Researcher: One tyrosine on the helical face of our target, a DUF4296 domain-containing protein from Spirosoma, touches four side chains of the starting antibody Fv.

The target sequence is MLLSGWLVAACTAPENKPPEHLLTQDQMASILIDVHLAEAKISRINLHSTDSANIVYKHLEGAIFKKNGVDTATYRKSYIFYSSHPADMEAIYKRVTEELKKKVDAHSPKTS

The starting design is VH: EVQLVESGGGLVQPGGSLRLSCAASGYFFSFFPENWVRQAPGKGLEWMGWIHPIFEEAIYADSVKGRFTFSLDTSKSTAYLQMNSLRAEDTAVYYCARLPIFSGRDYWGQGTLVTVSS VL: DIQMTQSPSSLSASVGDRVTITCKASQNIGKYLAWYQQKPGKAPKALIYSASKLYSGVPYRFSGSGSGTDFTLTISSLQPEDFATYYCQQYYSAPVTFGQGTKVEIK

Computed backbone of the complex, before any changes:
Amino acid sequence: MLLSGWLVAACTAPENKPPEHLLTQDQMASILIDVHLAEAKISRINLHSTDSANIVYKHLEGAIFKKNGVDTATYRKSYIFYSSHPADMEAIYKRVTEELKKKVDAHSPKTS
Amino acid sequence: EVQLVESGGGLVQPGGSLRLSCAASGYFFSFFPENWVRQAPGKGLEWMGWIHPIFEEAIYADSVKGRFTFSLDTSKSTAYLQMNSLRAEDTAVYYCARLPIFSGRDYWGQGTLVTVSS
Amino acid sequence: DIQMTQSPSSLSASVGDRVTITCKASQNIGKYLAWYQQKPGKAPKALIYSASKLYSGVPYRFSGSGSGTDFTLTISSLQPEDFATYYCQQYYSAPVTFGQGTKVEIK
């Protein structure tokens, strides 16, 4: 098997070009913070029907994109780009996690 | 509580087809991609790709591109993996998952076994 | 694709032992490496990201180190619940790829 020799010739950095209107890592983080908060809110509502949940999700999806001034196509292109660059996505989620933790800490009683 | 449950695995002949399901409960497919990961017996994990419910668009690893198709039915909170032209090397436990690097969540189903054998 | 090679493929250890598992990448991946734990019949569980940072809820007896091509997972004092198979995973570039695993068995 000539796998290692053959793969050396094929092993290059990802060749995906960023989309023309790539959202910044900070913009991606802002959208994802809002998405995670929306998901948590829906979990607490205790929806009994998948159809009802779908309606609520579609409404929240539209509101999140409107709030952040981003259309679905721009978000899609940016998300696909960052998902094919997992190191960049991990950096985005570091910011998301930090911001979500701040929101939890601000609402959590200091009982210990 | 969030649960992912794969089903539809079984024994299938080479060249055959099989459809796997991944049903979510306590959780809803809407904002994040659902990943498919497989594990051949005694082997490591292989990421196969994902499908995003907002875009209804799938990204495939090269090993499965063209033979496998991801789809969603959001009204049933279910993701599907259609496998065609199955080969012996497709024998594996198949997982659906939310991976931390794509979603910030580490959720996996229990897996479903597909055996491709004469 | 980036290949991940683990060693040893298996090891036997006793409760309380210090266990070290290594992972080698086929190219420089910086610190973009994760570790997963998988128990028999169960799905994998993420332990470590960025080579050395623990996910929330992971016990401090787990630690990771390394950068570039050579990485190490250490369990400082093995507990009964730590008998499992461990996988490294690179996320430097798509497709994300896993090592073949290291099985930690009771001695």
């Amino acid at each position: 098997m000539l796998l290692s020799g053959w793969l050396v010739a094929a092993c290059t950095a990802p060749e995906n070009k960023p989309p023309e209107h790539l959202l910044t890592q900070d913009q991606m983080a802002s959208i994802l913070i809002d998405v995670h908060l929306a998901e948590a809110k829906i979990s607490r509502i205790n929806l009994h029907s998948t159809d009802s949940a779908n309606i609520v999700y579609k409404h929240l999806e539209g509101a999140i994109f409107k709030k952040n001034g981003v259309d679905t196509a721009t978000y899609r292109k940016s998300y696909i780009f960052y998902s094919s660059h997992p190191a960049d996505m991990e950096a985005i989620y570091k910011r998301v996690t930090e911001e979500l933790k701040k929101k939890v800490d601000a609402h959590s009683p200091k009982t210990s | 509580e969030v649960q992912l449950v794969e089903s539809g695995g079984g024994l299938v002949q080479p060249g055959g087809s099989l459809r796997l399901s991944c049903a979510a409960s306590g959780y809803f497919f809407s904002f994040f991609p659902e990943n498919w990961v497989r594990q051949a017996p005694g082997k490591g994990l292989e990421w196969m790709g994902w499908i995003h419910p907002i875009f209804e668009e799938a990204i495939y690893a090269d090993s499965v591109k063209g033979r496998f198709t991801f789809s969603l039915d959001t009204s049933k909170s279910t993701a599907y993996l259609q496998m065609n032209s199955l080969r012996a090397e497709d024998t594996a436990v198949y997982y659906c998952a939310r991976l931390p690097i794509f979603s910030g969540r580490d959720y996996w189903g229990q897996g479903t076994l597909v055996t491709v054998s004469s | 694709d980036i290949q991940m090679t683990q060693s040893p493929s298996s090891l036997s250890a006793s409760v309380g032992d210090r266990v070290t598992i290594t992972c080698k990448a086929s190219q420089n991946i910086g610190k973009y490496l994760a570790w997963y734990q998988q128990k028999p019949g169960k799905a994998p569980k993420a332990l470590i990201y960025s080579a050395s940072k623990l996910y929330s809820g992971v016990p401090y007896r787990f630690s990771g180190s390394g950068s570039g091509t050579d990485f190490t997972l250490t369990i400082s004092s093995l507990q009964p619940e730590d008998f499992a198979t461990y996988y490294c995973q690179q996320y430097y570039s798509a497709p994300v790829t896993f090592g073949q695993g290291t099985k930690v068995e009771i001695k």

How should I read the comparisons?

Modeller: Structures and outcomes alike are computed, with nothing measured in a lab. Binder residues are marked HC or LC for heavy or light chain, and unmarked ones, like that tyrosine, Tyr79, are the target's. Numbering is sequential along each chain.

Researcher: What do HC Ile101→Asn and LC Ala94→His do?

Modeller: Predicted binding is much stronger, making this the best design so far, and both carry forward. HC Ile101 lay against Pro86, whereas the polar asparagine has no steady partner. LC His94 keeps the alanine's contact with Ser84. The binder shifts, bringing HC Tyr27 against Ser49 and Thr50, so neither substitution can be credited alone.

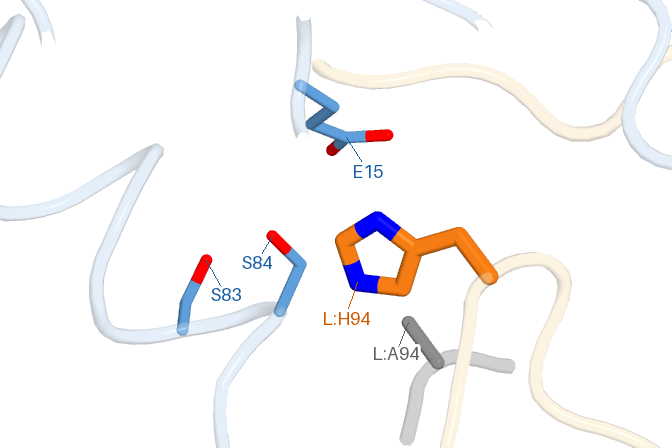
LC Ala94→His near Ser83 and Ser84, with the old side chain gray, the new one orange and target residues blue. Here and below, any dashes link polar atoms that lie close in one sampled model; a bond that most other predictions lack is treated as absent in the text.

Researcher: And HC Phe28→Tyr with HC Ser30→Trp?

Modeller: They are predicted to impair binding. HC residue 28 leaves Glu39 and Ile42 for a backbone hydrogen bond to Tyr57. The tryptophan rests against Tyr57 but loses the serine's hydrogen bond to Glu39, which may suit a small hydroxyl better.

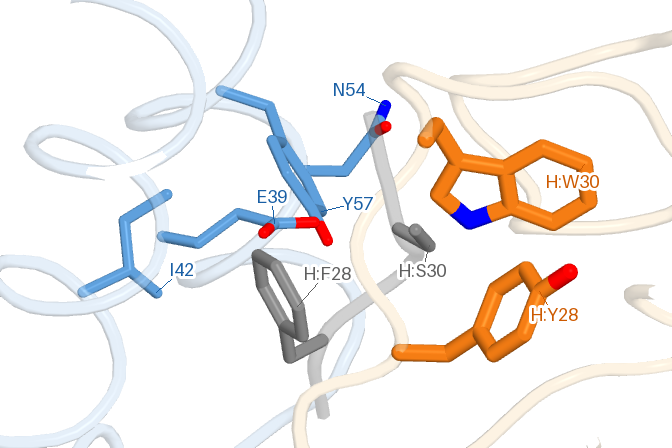
HC Phe28→Tyr and HC Ser30→Trp with Glu39, Ile42 and Tyr57.

Researcher: What about HC Ser30→Thr and LC Tyr91→Leu?

Modeller: Predicted binding is much weaker. Threonine keeps a hydroxyl, yet loses the bonds to Glu39 and Tyr57 as the binder moves, perhaps because its extra methyl fits poorly. The leucine only grazes Pro86, where the tyrosine sat snugly.

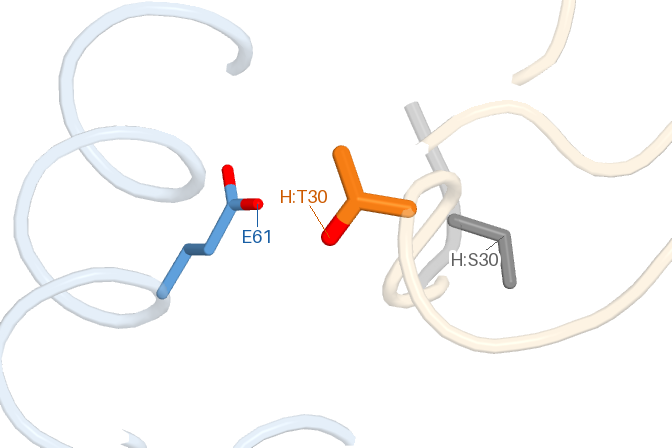
HC Ser30→Thr near Glu61, with the old binder overlaid on the new pose.

Researcher: HC Phe31→Val with HC Phe32→Tyr?

Modeller: This variant is predicted to be deleterious. Valine keeps Val35 and Glu39 but loses the ring's reach to Ala38, Tyr57, Leu60 and Glu61. HC Tyr32 retains His36 while losing Val35 and Glu39. Reduced nonpolar packing is a plausible cause.

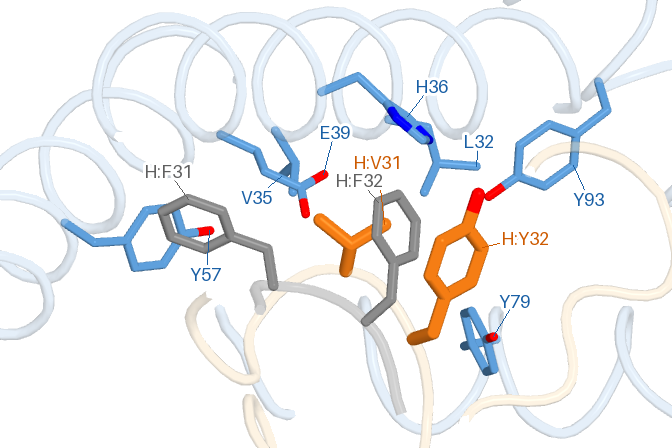
HC Phe31→Val and HC Phe32→Tyr with Val35, His36, Glu39 and Tyr57.

Researcher: Suppose HC Phe32→Tyr comes with LC Tyr32→Phe.

Modeller: Predicted binding is far weaker. The original rings met Val35, His36 and Glu39, and Pro86 and Ala87, respectively. The variant cannot be placed reliably, so contacts cannot say whether adding one hydroxyl or removing the other matters more.

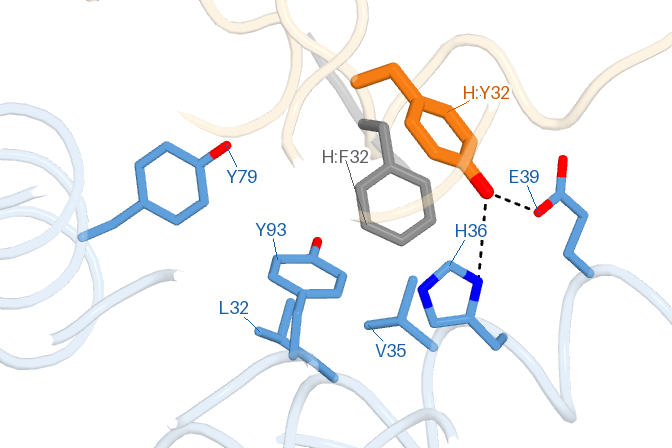
HC Phe32→Tyr among Val35, His36 and Glu39.

Researcher: And HC Phe32→Tyr with HC Pro33→Gly?

Modeller: That pair is predicted to impair binding severely. The proline touched Tyr79, and glycine may remove that contact and loosen the loop, though no dependable complex emerges to show it.

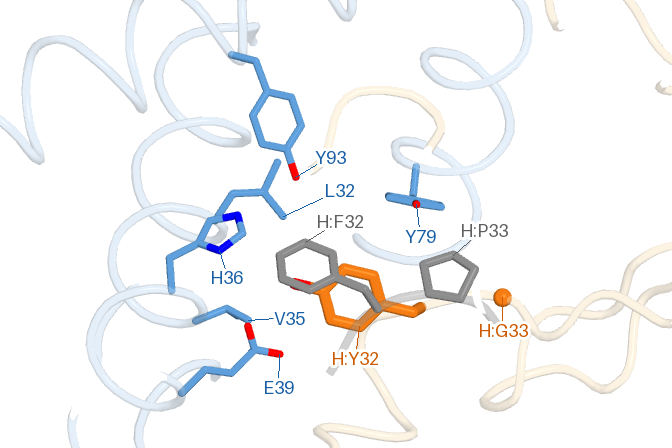
HC Phe32→Tyr and HC Pro33→Gly with Val35, His36 and Tyr79.

Researcher: How do HC Phe32→Ile and HC Ile54→Leu fare?

Modeller: Predicted binding is weaker. The leucine keeps Glu61, Phe65 and Tyr75 and adds Thr72, but HC Ile32 loses all the phenylalanine's steady contacts. Being hydrophobic seems insufficient beside Val35 and His36, where a flat ring may matter.

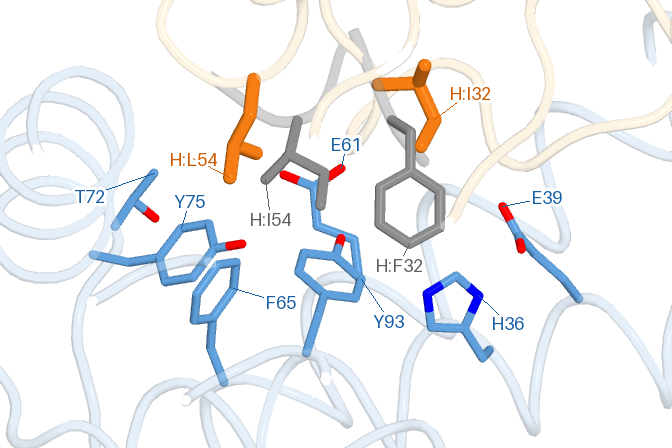
HC Phe32→Ile and HC Ile54→Leu with His36, Glu39, Phe65 and Tyr75.

Researcher: What of HC Phe55→Tyr and LC Ser93→Asp?

Modeller: They are predicted to be strongly deleterious. HC Phe55 nestled among Tyr75, Arg76, Tyr79 and Ile80, while LC Ser93 had no steady partner. Burying a hydroxyl or adding a charge could be costly, but the variant's placement is too uncertain to tell.

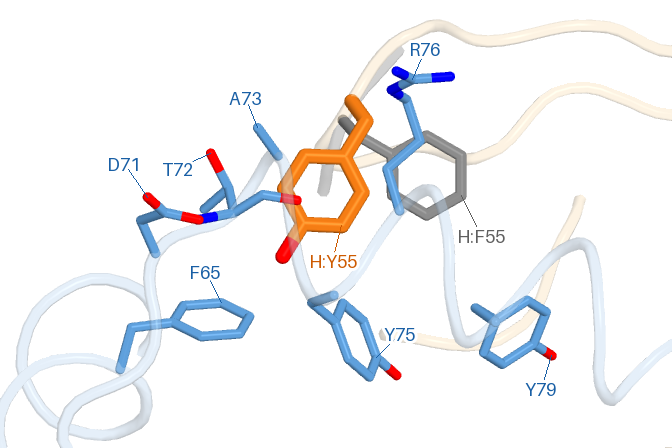
HC Phe55→Tyr near Tyr75, Arg76 and Tyr79, with the variant overlaid on the earlier pose.

Researcher: HC Phe31→Val together with HC His52→Ile?

Modeller: Predicted binding is much weaker, with no trustworthy arrangement to inspect. Branched side chains replace two rings, one spanning Val35 to Glu61 and one against Tyr79, possibly loosening both patches.

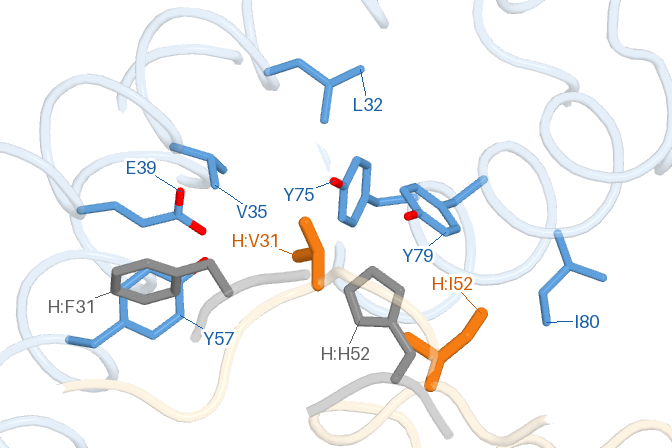
HC Phe31→Val and HC His52→Ile with Val35, Tyr57 and Tyr79.

Researcher: What happens with HC Pro53→Leu and LC Tyr32→Glu?

Modeller: These are predicted to impair binding greatly. The proline only brushed Tyr57 but may shape its loop. Glutamate replaces a ring on Pro86 and Ala87 and might repel nearby Glu90. Both ideas are tentative, since the new complex is unresolved.

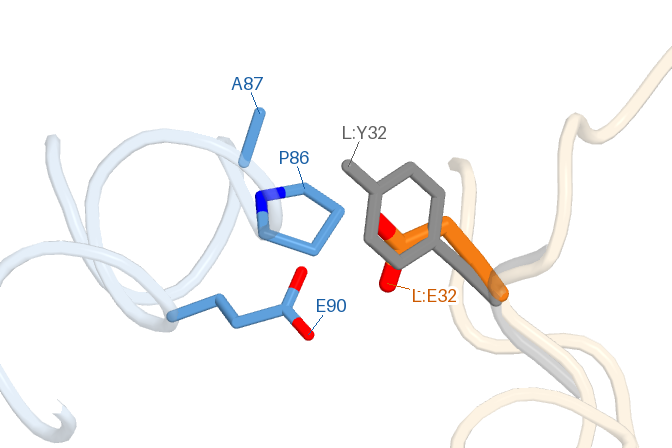
LC Tyr32→Glu near Pro86, Ala87 and Glu90, with the variant overlaid on the earlier pose.

Researcher: And HC His52→Leu with LC Tyr91→Ile?

Modeller: Predicted binding is weaker. The rings rested on Tyr79 and Pro86, respectively, and their replacements hardly reach them. The binder shifts, and a new hydrogen bond from LC Tyr32 to the Ala87 backbone apparently does not compensate.

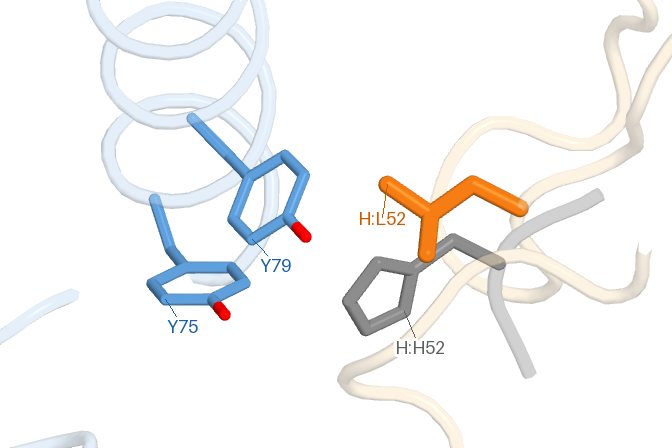
HC His52→Leu beside Tyr75 and Tyr79.

Researcher: And HC Glu57→Asp with LC Tyr91→Ile?

Modeller: This variant is predicted to improve binding, so both substitutions join the best design so far. The shorter aspartate keeps the salt bridge and packing with Arg76, while the isoleucine again only skims Pro86. Elsewhere, HC Phe32 gains Leu32 and HC Asn101 gains Tyr93, though HC Phe28 loses Ile42 and HC Ile54 loses Glu61. The benefit may lie in this repacking, and LC Tyr91 appears dispensable here.

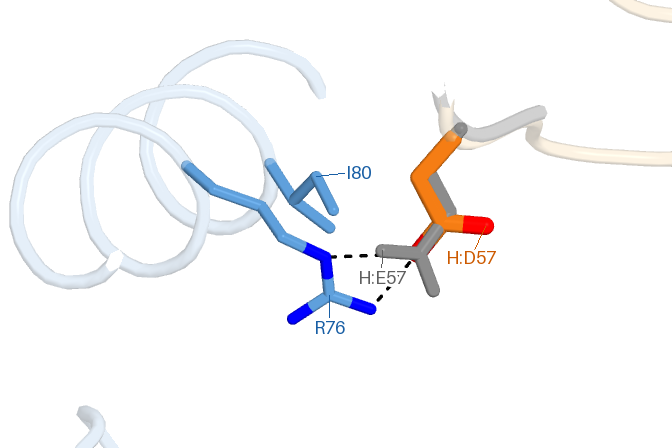
HC Glu57→Asp beside Arg76 and Ile80.

Researcher: What about HC Phe28→Ile and HC Ile54→Arg?

Modeller: Predicted binding is far weaker. HC residue 28 has little contact either way. Arginine forms a salt bridge with Glu61 but gives up Phe65 and Tyr75, suggesting that a charge pair poorly replaces packing against those rings.

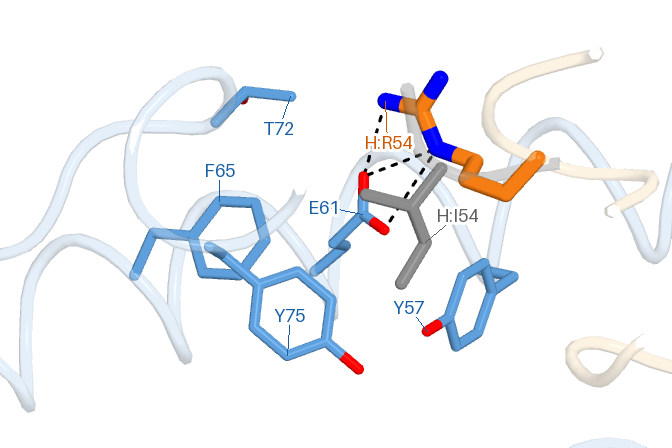
HC Ile54→Arg with Glu61, Phe65 and Tyr75.

Researcher: Suppose HC Ile54→Arg comes with HC His52→Ile.

Modeller: That is predicted to be highly deleterious. Arginine makes the same trade, while HC Ile52 still touches Tyr79. The binder moves, and HC Ser30 loses its bonds to Glu39 and Tyr57. Arginine is the shared suspect, though it never appears alone.

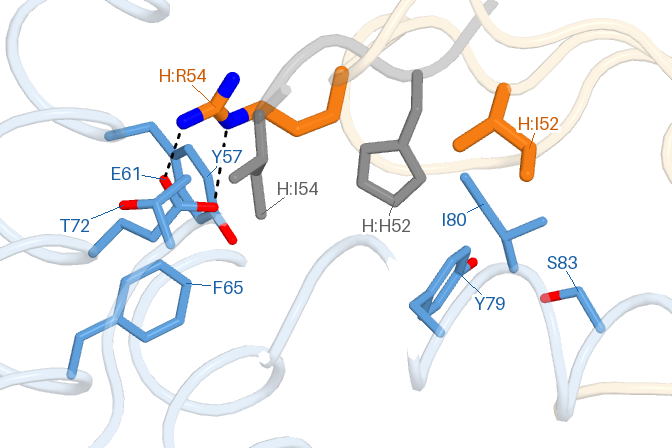
HC Ile54→Arg and HC His52→Ile with Glu61, Phe65 and Tyr79.

Researcher: How about HC Tyr27→Phe and HC Phe102→Tyr?

Modeller: Predicted binding is much weaker. HC residue 27 has no steady contact before or after, and either ring at HC 102 meets Met89, Glu90 and Tyr93. Those contacts don't explain the drop, although the binder shifts and HC Phe31 loses its backbone hydrogen bond to Glu39.

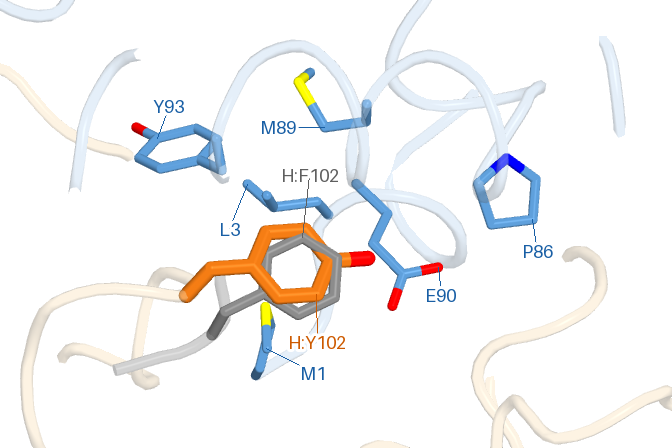
HC Phe102→Tyr among Met89, Glu90 and Tyr93.

Researcher: HC Pro100→Gly with LC Tyr32→Phe?

Modeller: They are predicted to impair binding sharply. Phenylalanine still touches Pro86, Ala87 and Glu90 but lacks the hydroxyl that bonded to Glu90. Neither residue at HC 100 has a steady partner, so glycine may act through loop flexibility. The binder repositions, again breaking the HC Ser30 bonds.

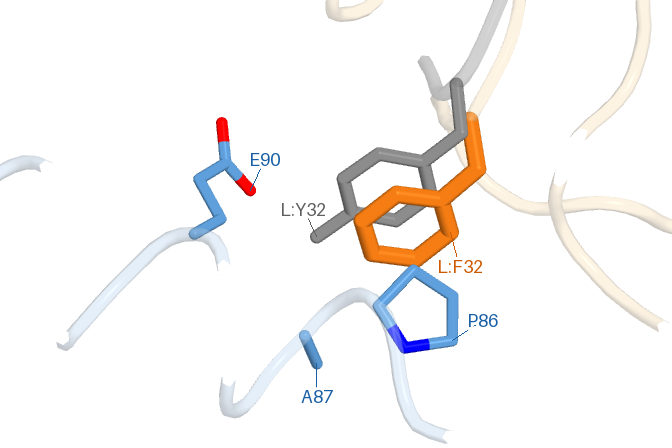
LC Tyr32→Phe beside Pro86, Ala87 and Glu90.

Researcher: And HC Pro33→Ile with LC Tyr32→Phe?

Modeller: Predicted binding is far weaker. Isoleucine keeps the proline's contact with Tyr79, but LC Phe32 loses Glu90 altogether, and the HC Ser30 bonds break as the binder moves. Every variant lacking this LC hydroxyl fares badly, which suggests it matters without isolating it.

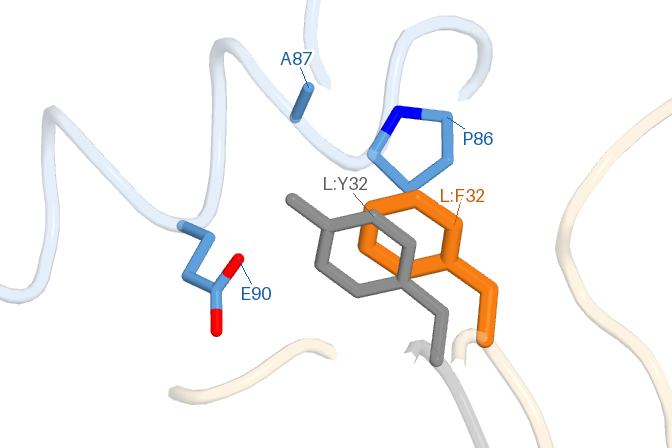
LC Tyr32→Phe with Pro86, Ala87 and Glu90.

Researcher: Which design comes out best overall?

Modeller: The one carrying HC Glu57→Asp, HC Ile101→Asn, LC Tyr91→Ile and LC Ala94→His. Its interface is confidently modelled, and predicted binding is much stronger than at the start.

Its sequence is VH: EVQLVESGGGLVQPGGSLRLSCAASGYFFSFFPENWVRQAPGKGLEWMGWIHPIFEDAIYADSVKGRFTFSLDTSKSTAYLQMNSLRAEDTAVYYCARLPNFSGRDYWGQGTLVTVSS VL: DIQMTQSPSSLSASVGDRVTITCKASQNIGKYLAWYQQKPGKAPKALIYSASKLYSGVPYRFSGSGSGTDFTLTISSLQPEDFATYYCQQIYSHPVTFGQGTKVEIK

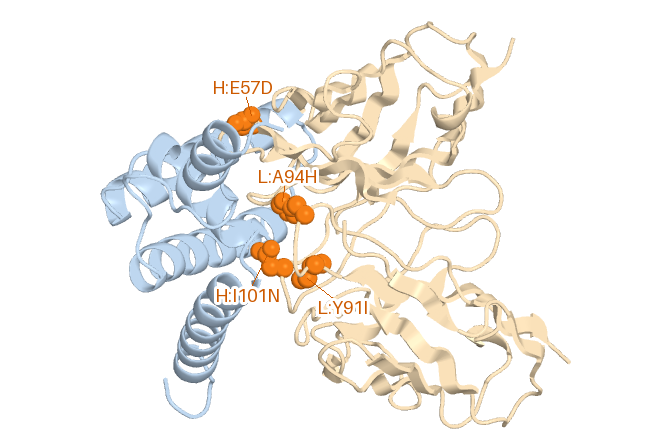
The whole final complex, with the target pale blue, the binder pale orange and changed side chains as orange spheres.

Researcher: So what does this target want from a binder?

Modeller: Substitutions came in pairs, so single-position preferences are inferences. The predictions favor phenylalanines at HC 31 and 32 over the helix bearing Val35, with a small serine at HC 30 bonding to Glu39. Around Tyr79 they favor the rings of HC Pro33, HC Trp50, HC His52 and HC Phe55, flanked by nonpolar HC Ile54 on Phe65 and Tyr75 and acidic HC Asp57 on Arg76.

Near Glu90 and Tyr93, they favor HC Phe102 for packing, alongside polar partners: HC Asn101 bonds to Tyr93, while LC Lys31 and LC Tyr32 offer Glu90 a positive charge and a hydroxyl.

They argue against replacing the HC contact rings with branched side chains, turning interface phenylalanines into tyrosines, enlarging HC Ser30, putting arginine at HC 54, removing the HC loop prolines or losing the hydroxyl of LC Tyr32.